Scientist: The target is a PIN domain-containing protein from Gammaproteobacteria: MILVDTAIWVNHLHQRNEELSALLDNDAILIHPFVIGELACGSLRHRRRVLTGLHEIPSIDMVSNRGVMDFIERNALFSVGIGWIDAHLLAATARTEGCQLWTRDKRLQFQAERLNISHSCVYA
The starting nanobody, numbered sequentially along its chain, is: QVQLQESGGGLVQAGGSLRLSCAASGSISSERRDTWYRQAPGKQREWVATMLDGGRTIYASSVEGRFTLSRDNAKNTVYLQMNSLKPEDTAVYYCNLTQGKRNYWGQGTQVTVSS

This is the structural model for those sequences.
């Protein structure tokens, strides 16, 4: 399973991402409720249709706010240039068996790689 | 721990065929996802094809009908059969293996398609 961050979704909604579309059609994608919330705060073309479609995607199990605070401390995720929602995505991904985080944000991707939960990691 | 090795790249004329191999060694699970990506010089990495857990194959529109994924489980090797090659298929091709939370990459193999 792959959890997709907000920026990937934003780009997909403006210009279709073939990989994401194919993974969606084959039930390989999870969505985080906070990602839906971030998208809902933006400008959405065909807003009702988009939000309805996002709610039909299987939701990842969230980590509680206290659980994410503990996750930040245990994994040294402070002072590394990621935000609160990013920490929620990392924690939910790490807790979910067989799940990886897909992001293009270099700082978030570095942390996902260090935690061995990154989808698109290229080291060569 | 898993190691991947691509092979089968090379120079071919347009309309020709190549078969890429991605051989995996180490602890390999049957519950896995295999993906090919490619990257031309100065361009972003492009998704090519994925074999999902359970063996279903999906393809980018630019290669669908021309490229075929298959897997030999006895050899732990994934194949990308590339037919009707075009100059725009010129790139370094990378295999990727995902099992559990872990993500493994090969070093890449060059494919060059001349006019």
């Amino acid at each position: 399973m792959i959890l997709v961050d907000t920026a990937i979704w934003v780009n997909h909604l403006h210009q279709r991402n073939e990989e994401l579309s194919a993974l969606l059609d084959n039930d390989a994608i999870l969505i985080h409720p906070f990602v839906i919330g971030e998208l809902a705060c933006g400008s959405l073309r065909h807003r009702r249709r988009v939000l309805t479609g996002l709610h039909e995607i299987p939701s990842i199990d969230m980590v509680s706010n206290r659980g994410v605070m503990d996750f930040i401390e245990r994994n040294a995720l402070f002072s590394v240039g990621i935000g609160w929602i990013d920490a929620h995505l990392l924690a939910a991904t790490a807790r979910t068996e067989g799940c990886q985080l897909w992001t293009r944000d270099k700082r978030l991707q570095f942390q996902a790689e260090r935690l061995n939960i990154s989808h698109s990691c290229v080291y060569a | 721990q898993v190691q991947l090795q691509e092979s089968g790249g090379g120079l071919v004329q347009a309309g020709g065929s190549l078969r890429l191999s991605c051989a995996a060694s180490g602890s390999i699970s049957s519950e896995r996802r295999d993906t090919w990506y490619r990257q031309a010089p100065g361009k972003q990495r492009e998704w090519v094809a994925t074999m999902l857990d359970g063996g279903r194959t999906i393809y980018a529109s630019s290669v669908e009908g021309r490229f075929t994924l298959s897997r030999d489980n006895a050899k732990n090797t994934v194949y990308l059969q590339m037919n009707s090659l075009k100059p725009e298929d010129t790139a370094v091709y990378y295999c990727n293996l995902t099992q559990g939370k872990r993500n493994y990459w090969g070093q890449g193999t060059q494919v060059t398609v001349s006019s």

Colleague: Every structure and binding effect discussed here is computed, and none is measured.

Scientist: What happens with R56G and I58V in the binder's CDR2?

Colleague: Arg56 hydrogen-bonds to and rests against target Asn26, while Ile58 lies on target Ala22. Predicted binding is essentially unchanged, so the starting design remains the baseline. Valine still covers Ala22, but glycine makes no lasting contact, suggesting that the bond from position 56 is dispensable.

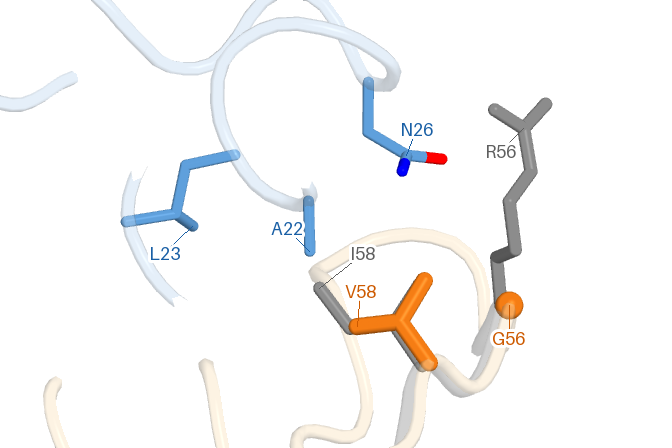
I58V and R56G near target Ala22, Leu23 and Asn26, with old side chains gray, new ones orange and target residues blue. Here and below, any dashes link polar atoms that lie close in one sampled model; a bond that most other predictions lack is treated as absent in the text.

Scientist: How about L52K and R56F, with T98F and R102S in CDR3?

Colleague: Leu52 and Arg56 both contact target Asn26. Binder Thr98 grazes target Gln100, and Arg102 brushes target Gln100 and Asn116. This combination is predicted to bind far worse. No reliable binding arrangement emerges, so there are no new contacts to reveal which edit is responsible.

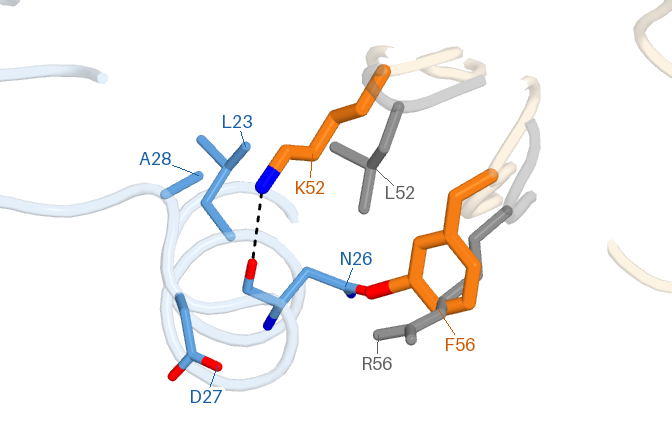
L52K and R56F beside target Leu23, Asn26, Asp27 and Ala28.

Scientist: And K101R with N103D, both in CDR3?

Colleague: Lys101 hydrogen-bonds to the target backbone at Thr93, Ala94 and Thr96 and leans on Ala94 and Ile117. Asn103 bonds to the backbone of target His119. The pair underperforms badly in silico, and its placement is uncertain. Aspartate lacks asparagine's side-chain hydrogen-bond donor, which could matter opposite a backbone carbonyl.

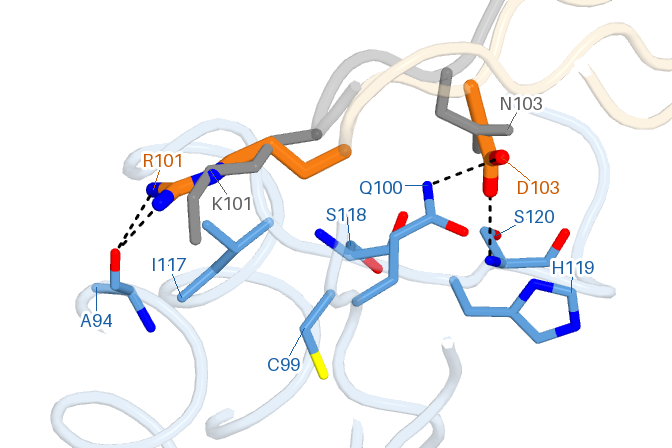
K101R and N103D near target Ala94, Gln100, Ile117 and His119.

Scientist: What if K101R comes with R56K?

Colleague: Again Lys101 starts against the target's Thr93 to Thr96 backbone, and Arg56 against Asn26. The modelled interaction gets stronger, and both edits enter the baseline. Lys56 preserves the Asn26 contacts. Arg101 bonds to the Ala94 and Thr96 backbone, touches Ile117 and adds a salt bridge with target Glu97, a plausible source of the gain. Since arginine is tolerated here, N103D becomes the likelier culprit in the previous round.

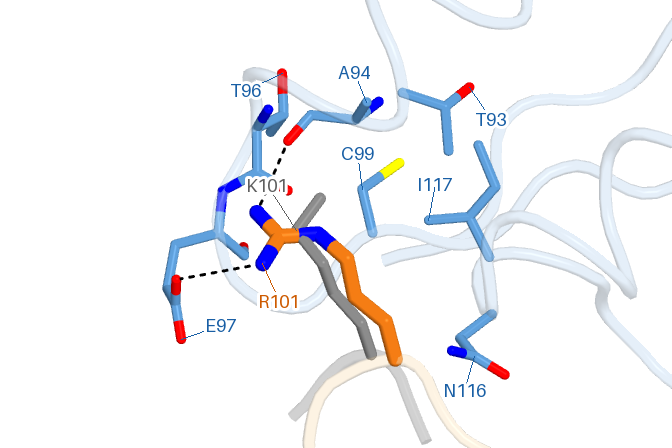
K101R among target Thr93, Ala94, Thr96, Glu97 and Ile117.

Scientist: What do L52F and N103R do?

Colleague: Leu52 sits against target Asn26, and in this baseline Asn103 bonds to the backbone of target Ser118. The modelled interaction gets much weaker. Phe52 extends to Leu23, while Arg103 bonds to His119 and lies against Gln100. However, binder Arg33 loses target Ile2 and Gln100, and binder Thr98 also comes away from Gln100. The long arginine may disturb its neighbors, a cost its own new bonds might not repay.

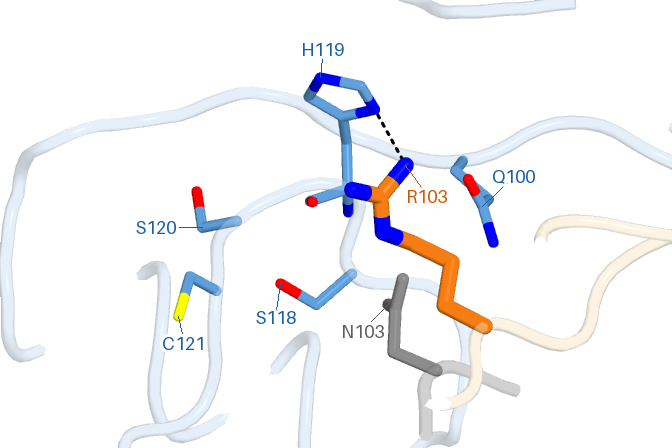
N103R alongside target Gln100, Ser118, His119 and Ser120.

Scientist: What comes of S29T in CDR1 together with R101N?

Colleague: Ser29 has no persistent target contact. Arg101 holds the target's Ala94 and Thr96 backbone, Glu97 and Ile117. This design outperforms the baseline in silico and replaces it. Thr29 remains off the interface. Asn101 gives up the salt bridge but bonds to the backbone of Thr93, Thr96 and Cys99, and binder Gly100 gains a backbone bond to target Gln100. Donating hydrogen bonds to this loop may therefore matter more than carrying a positive charge.

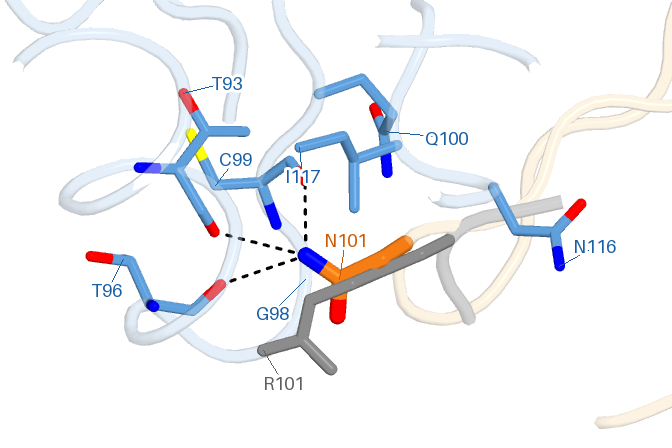
R101N near target Thr93, Thr96, Cys99, Gln100 and Ile117.

Scientist: Suppose L52F, I58R and N101R go in together?

Colleague: Beforehand, Leu52 touches target Asn26, Ile58 touches Ala22, and Asn101 bonds to the Thr93, Thr96 and Cys99 backbone. The result is predicted to bind better, so all three carry forward. Phe52 spreads across Ala22, Leu23 and Asn26, Arg58 stays on Ala22, and Arg101 bonds to the Ala94 and Thr96 backbone. Binder Arg33 loses its Gln100 bond but reaches target Leu23. Broader nonpolar coverage of the helix may help, though no edit is isolated. Phenylalanine's tolerance here also points toward N103R as the earlier problem.

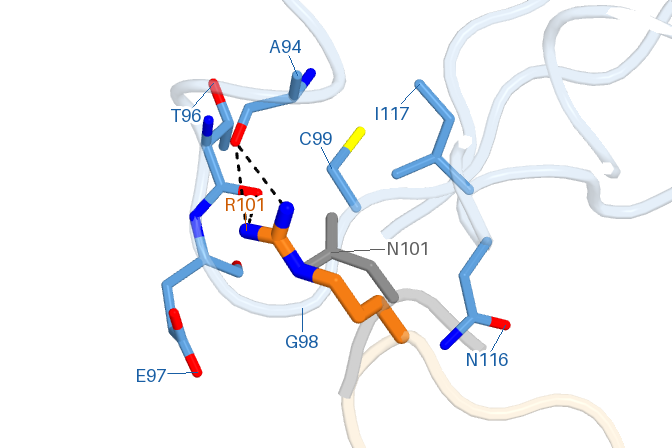
N101R beside target Ala94, Thr96, Glu97 and Gly98.

Scientist: How does the binder fare with R33K, F52Y, R58Y and R102Q?

Colleague: Arg33 rests on target Ile2 and Leu23, Phe52 on Ala22, Leu23 and Asn26, and Arg58 on Ala22. Arg102 only skims Gln100 and Asn116. The set is computed to be highly unfavorable. Lys33 hardly reaches Leu23, Tyr52 retains only Asn26, Tyr58 touches Ala22 and Asn26, and Gln102 has no stable partner. Despite new framework contacts, binder Arg101 and Asn103 lose bonds to the target's Thr96 and His119 backbone. Poorer coverage of Leu23 and a loosened CDR3 could both contribute.

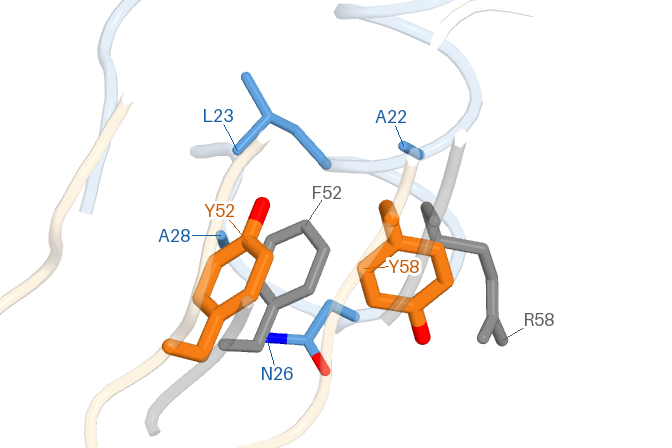
F52Y and R58Y facing target Ala22, Leu23, Asn26 and Ala28.

Scientist: What about F52E and N103T?

Colleague: Phe52 covers the target's Ala22, Leu23 and Asn26, and Asn103 bonds to the Ser118 and His119 backbone. Predicted binding is much worse. Glu52 hydrogen-bonds to Asn26 but leaves the nonpolar residues, while Thr103 bonds to Gln100 in place of the backbone. Those new bonds probably cannot replace the lost packing and backbone anchoring.

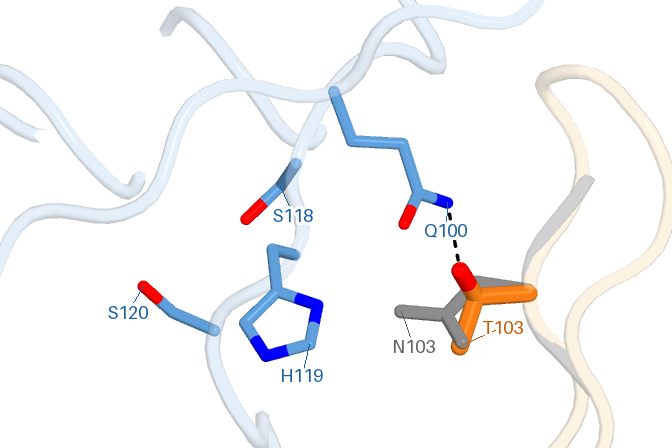
N103T near target Gln100, Ser118, His119 and Ser120.

Scientist: And the CDR3 edits T98N and G100N?

Colleague: Binder Thr98 lightly touches target Gln100, and binder Gly100 skims target Gly98 and Gln100. The pair underperforms in silico. Asn98 gains a bond to Gln100 and binder Arg101 gains one to the Thr93 backbone, while Asn100 finds no regular partner. The contacts do not explain the decline, though the loop may need glycine's conformational freedom.

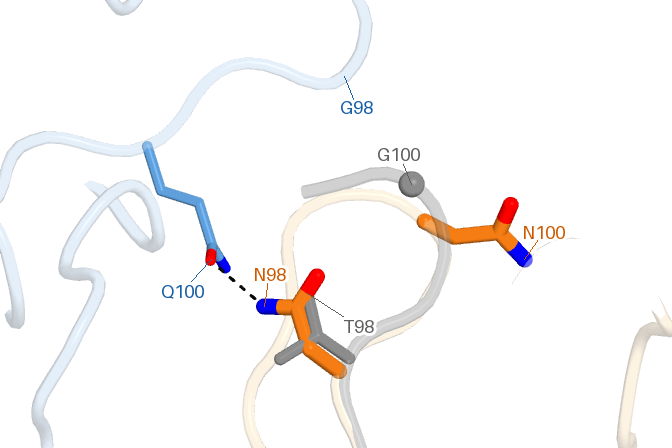
T98N and G100N opposite target Gly98 and Gln100.

Scientist: What is the effect of G100P with R101M?

Colleague: Binder Gly100 lies at the edge of target Gly98 and Gln100. Arg101 bonds to the target's Ala94 and Thr96 backbone and, through its own backbone, to Gln100. The modelled interaction gets weaker. Pro100 just brushes Gly98 and Cys99, and Met101 only lies against Glu97. Methionine's side chain cannot donate those hydrogen bonds, and proline restricts the loop, so either could be costly.

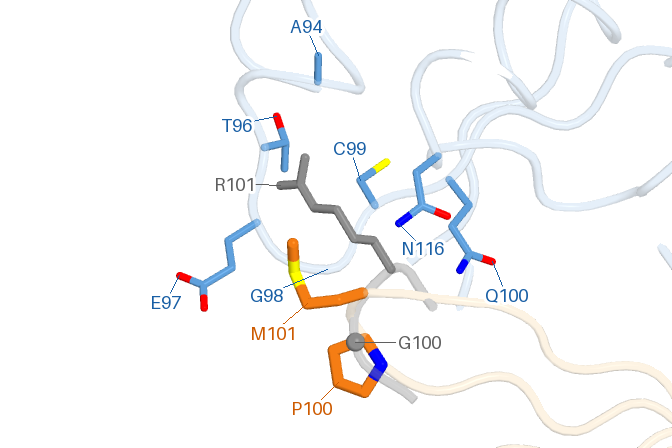
R101M and G100P near target Ala94, Thr96, Glu97, Gly98 and Cys99.

Scientist: Where do F52L, T98I, G100K and N103A lead?

Colleague: Phe52 spans the target helix around Leu23, binder Thr98 and Gly100 graze target Gln100, and Asn103 holds the Ser118 and His119 backbone. This design is predicted to bind far worse, with no dependable model of the complex. Leucine served at position 52 in earlier baselines, so losing binder Asn103 or Gly100 seems the more likely cause.

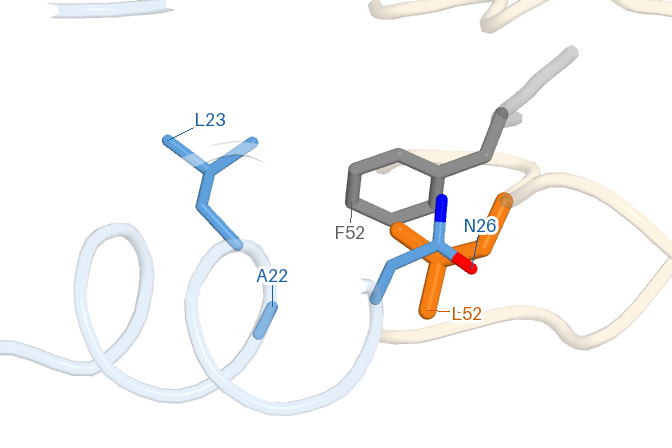
F52L beside target Ala22, Leu23 and Asn26.

Scientist: What happens with K56S and R102Y?

Colleague: Both residues are peripheral in this baseline, with Lys56 grazing target Asn26 and Arg102 grazing Gln100 and Asn116. In silico performance is about level, and the baseline stands. Ser56 bonds to Asn26, Tyr102 scarcely meets Gln100, and binder Arg101 loses its Ala94 backbone bond. Neither edited position appears to need a positive charge.

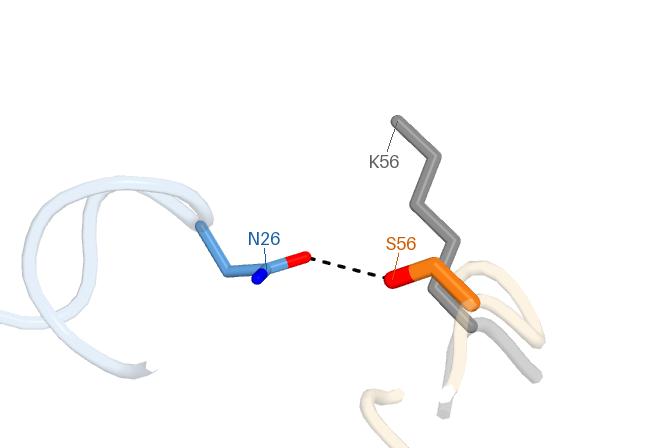
K56S next to target Asn26.

Scientist: How about R33I, K56Y and T98Y?

Colleague: Arg33 leans on target Ile2 and Leu23, while Lys56 and Thr98 make glancing contact with target Asn26 and Gln100, respectively. The combination is computed to be strongly unfavorable, and the binder cannot be placed with confidence. Losing Arg33 or adding bulky rings may be responsible, but no contacts are available to settle it.

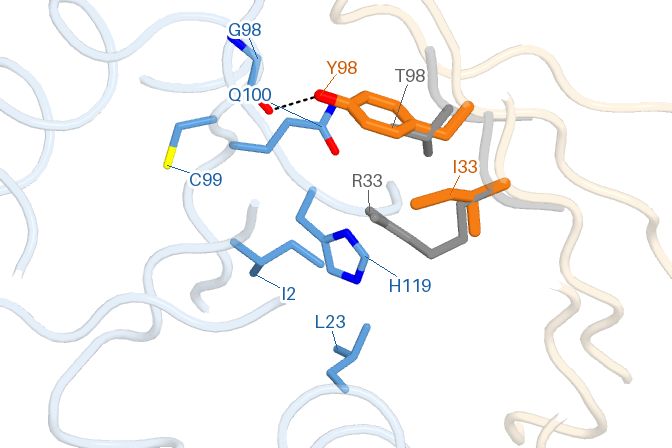
R33I and T98Y near target Ile2, Leu23, Gln100 and His119.

Scientist: And I28V and D34T in CDR1, with T98V and R102I?

Colleague: Ile28 and Asp34 have no sustained target contact. Thr98 brushes target Gln100, and Arg102 brushes Gln100 and Asn116. The modelled interaction gets stronger, making this the baseline. Val28 and Thr34 stay off the interface and Ile102 remains marginal, but Val98 settles against Gln100. Binder Arg33 and Asn103 now hydrogen-bond to that glutamine, although contacts from Arg33 to Leu23, Phe52 to Ala22 and Asn103 to His119 disappear. A closer fit around Gln100 may explain the gain, with indirect CDR1 effects also possible.

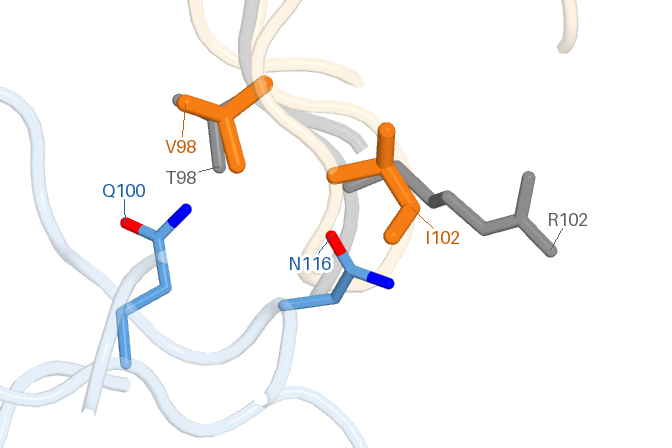
R102I and T98V beside target Gln100 and Asn116.

Scientist: What do R58N and R101V do?

Colleague: Arg58 rests on target Ala22. Arg101 bonds to the Thr93, Ala94 and Thr96 backbone and lies against Ala94, Gly98 and Ile117. The pair is predicted to bind worse. Asn58 keeps Ala22 and adds a bond to Asn26. Val101 touches Gly98, Cys99 and Gln100 and keeps its main-chain bond to Gln100, but makes no side-chain hydrogen bonds. As with methionine, packing alone seems a poor substitute.

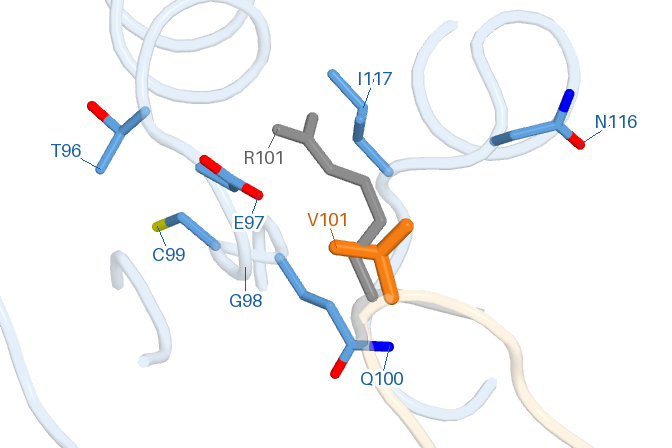
R101V near target Thr96, Gly98, Cys99, Gln100 and Ile117.

Scientist: What about S30N and R32T in CDR1?

Colleague: Neither Ser30 nor Arg32 consistently touches the target. The modelled interaction is about the same, so the baseline is kept. Asn30 and Thr32 also stay clear of the target, which probably explains the lack of effect.

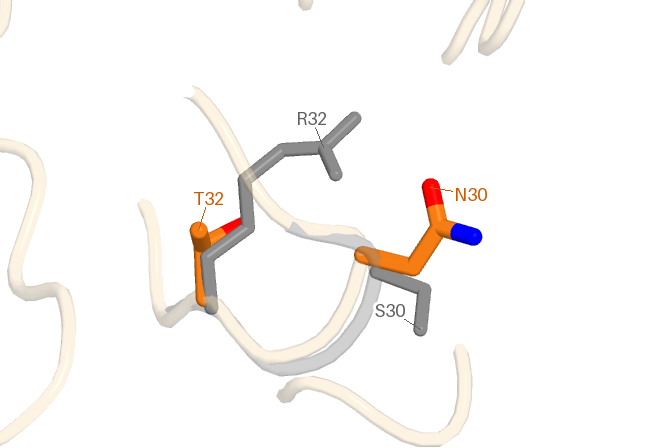
S30N and R32T, with no target residue close enough to be drawn.

Scientist: Which design comes out best overall?

Colleague: The one from the I28V, D34T, T98V and R102I round, which also carries S29T, L52F, R56K, I58R and K101R. It is predicted to bind far better than the start, and its interface is modelled with confidence.

Its sequence is: QVQLQESGGGLVQAGGSLRLSCAASGSVTSERRTTWYRQAPGKQREWVATMFDGGKTRYASSVEGRFTLSRDNAKNTVYLQMNSLKPEDTAVYYCNLVQGRINYWGQGTQVTVSS

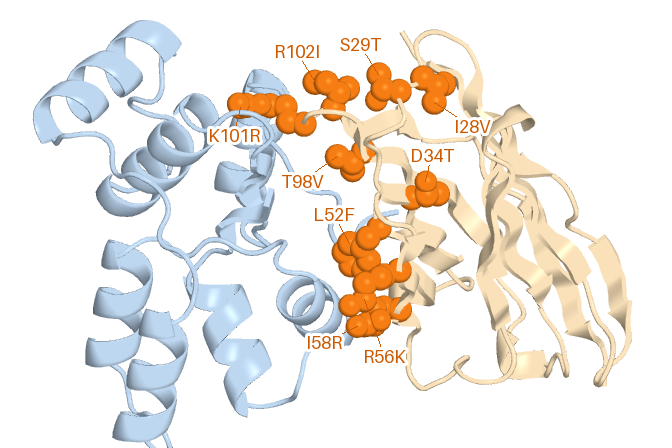
The whole final complex, with the target pale blue, the binder pale orange and side chains that differ from the start as orange spheres.

Scientist: So what does this target want from a binder?

Colleague: The predictions favor hydrogen bonds from CDR3 to the target's backbone. Binder position 101 suits a donor such as arginine, asparagine or lysine facing the loop around Thr96, and position 103 suits asparagine beside Ser118. Target Gln100 is well served by bonds from binder Arg33 and Asn103 and by compact Val98. On the target helix, binder Phe52 covers Leu23 and Asn26, while position 58 accepts several side chains against Ala22.

The unedited framework supplies the rest, with Tyr37, Trp47 and Ser61 meeting the target's Glu18 to Ala22 stretch, Arg45 meeting Val122, and Trp105 meeting Ser120. Binder positions 30, 32, 56 and 102 look more forgiving.

The predictions discourage replacing binder Arg33, Gly100 or Asn103, putting a nonpolar residue at 101, a charged residue or tyrosine at 52, or an aromatic ring at 56 or 98. Because every round combines edits, these preferences remain inferences.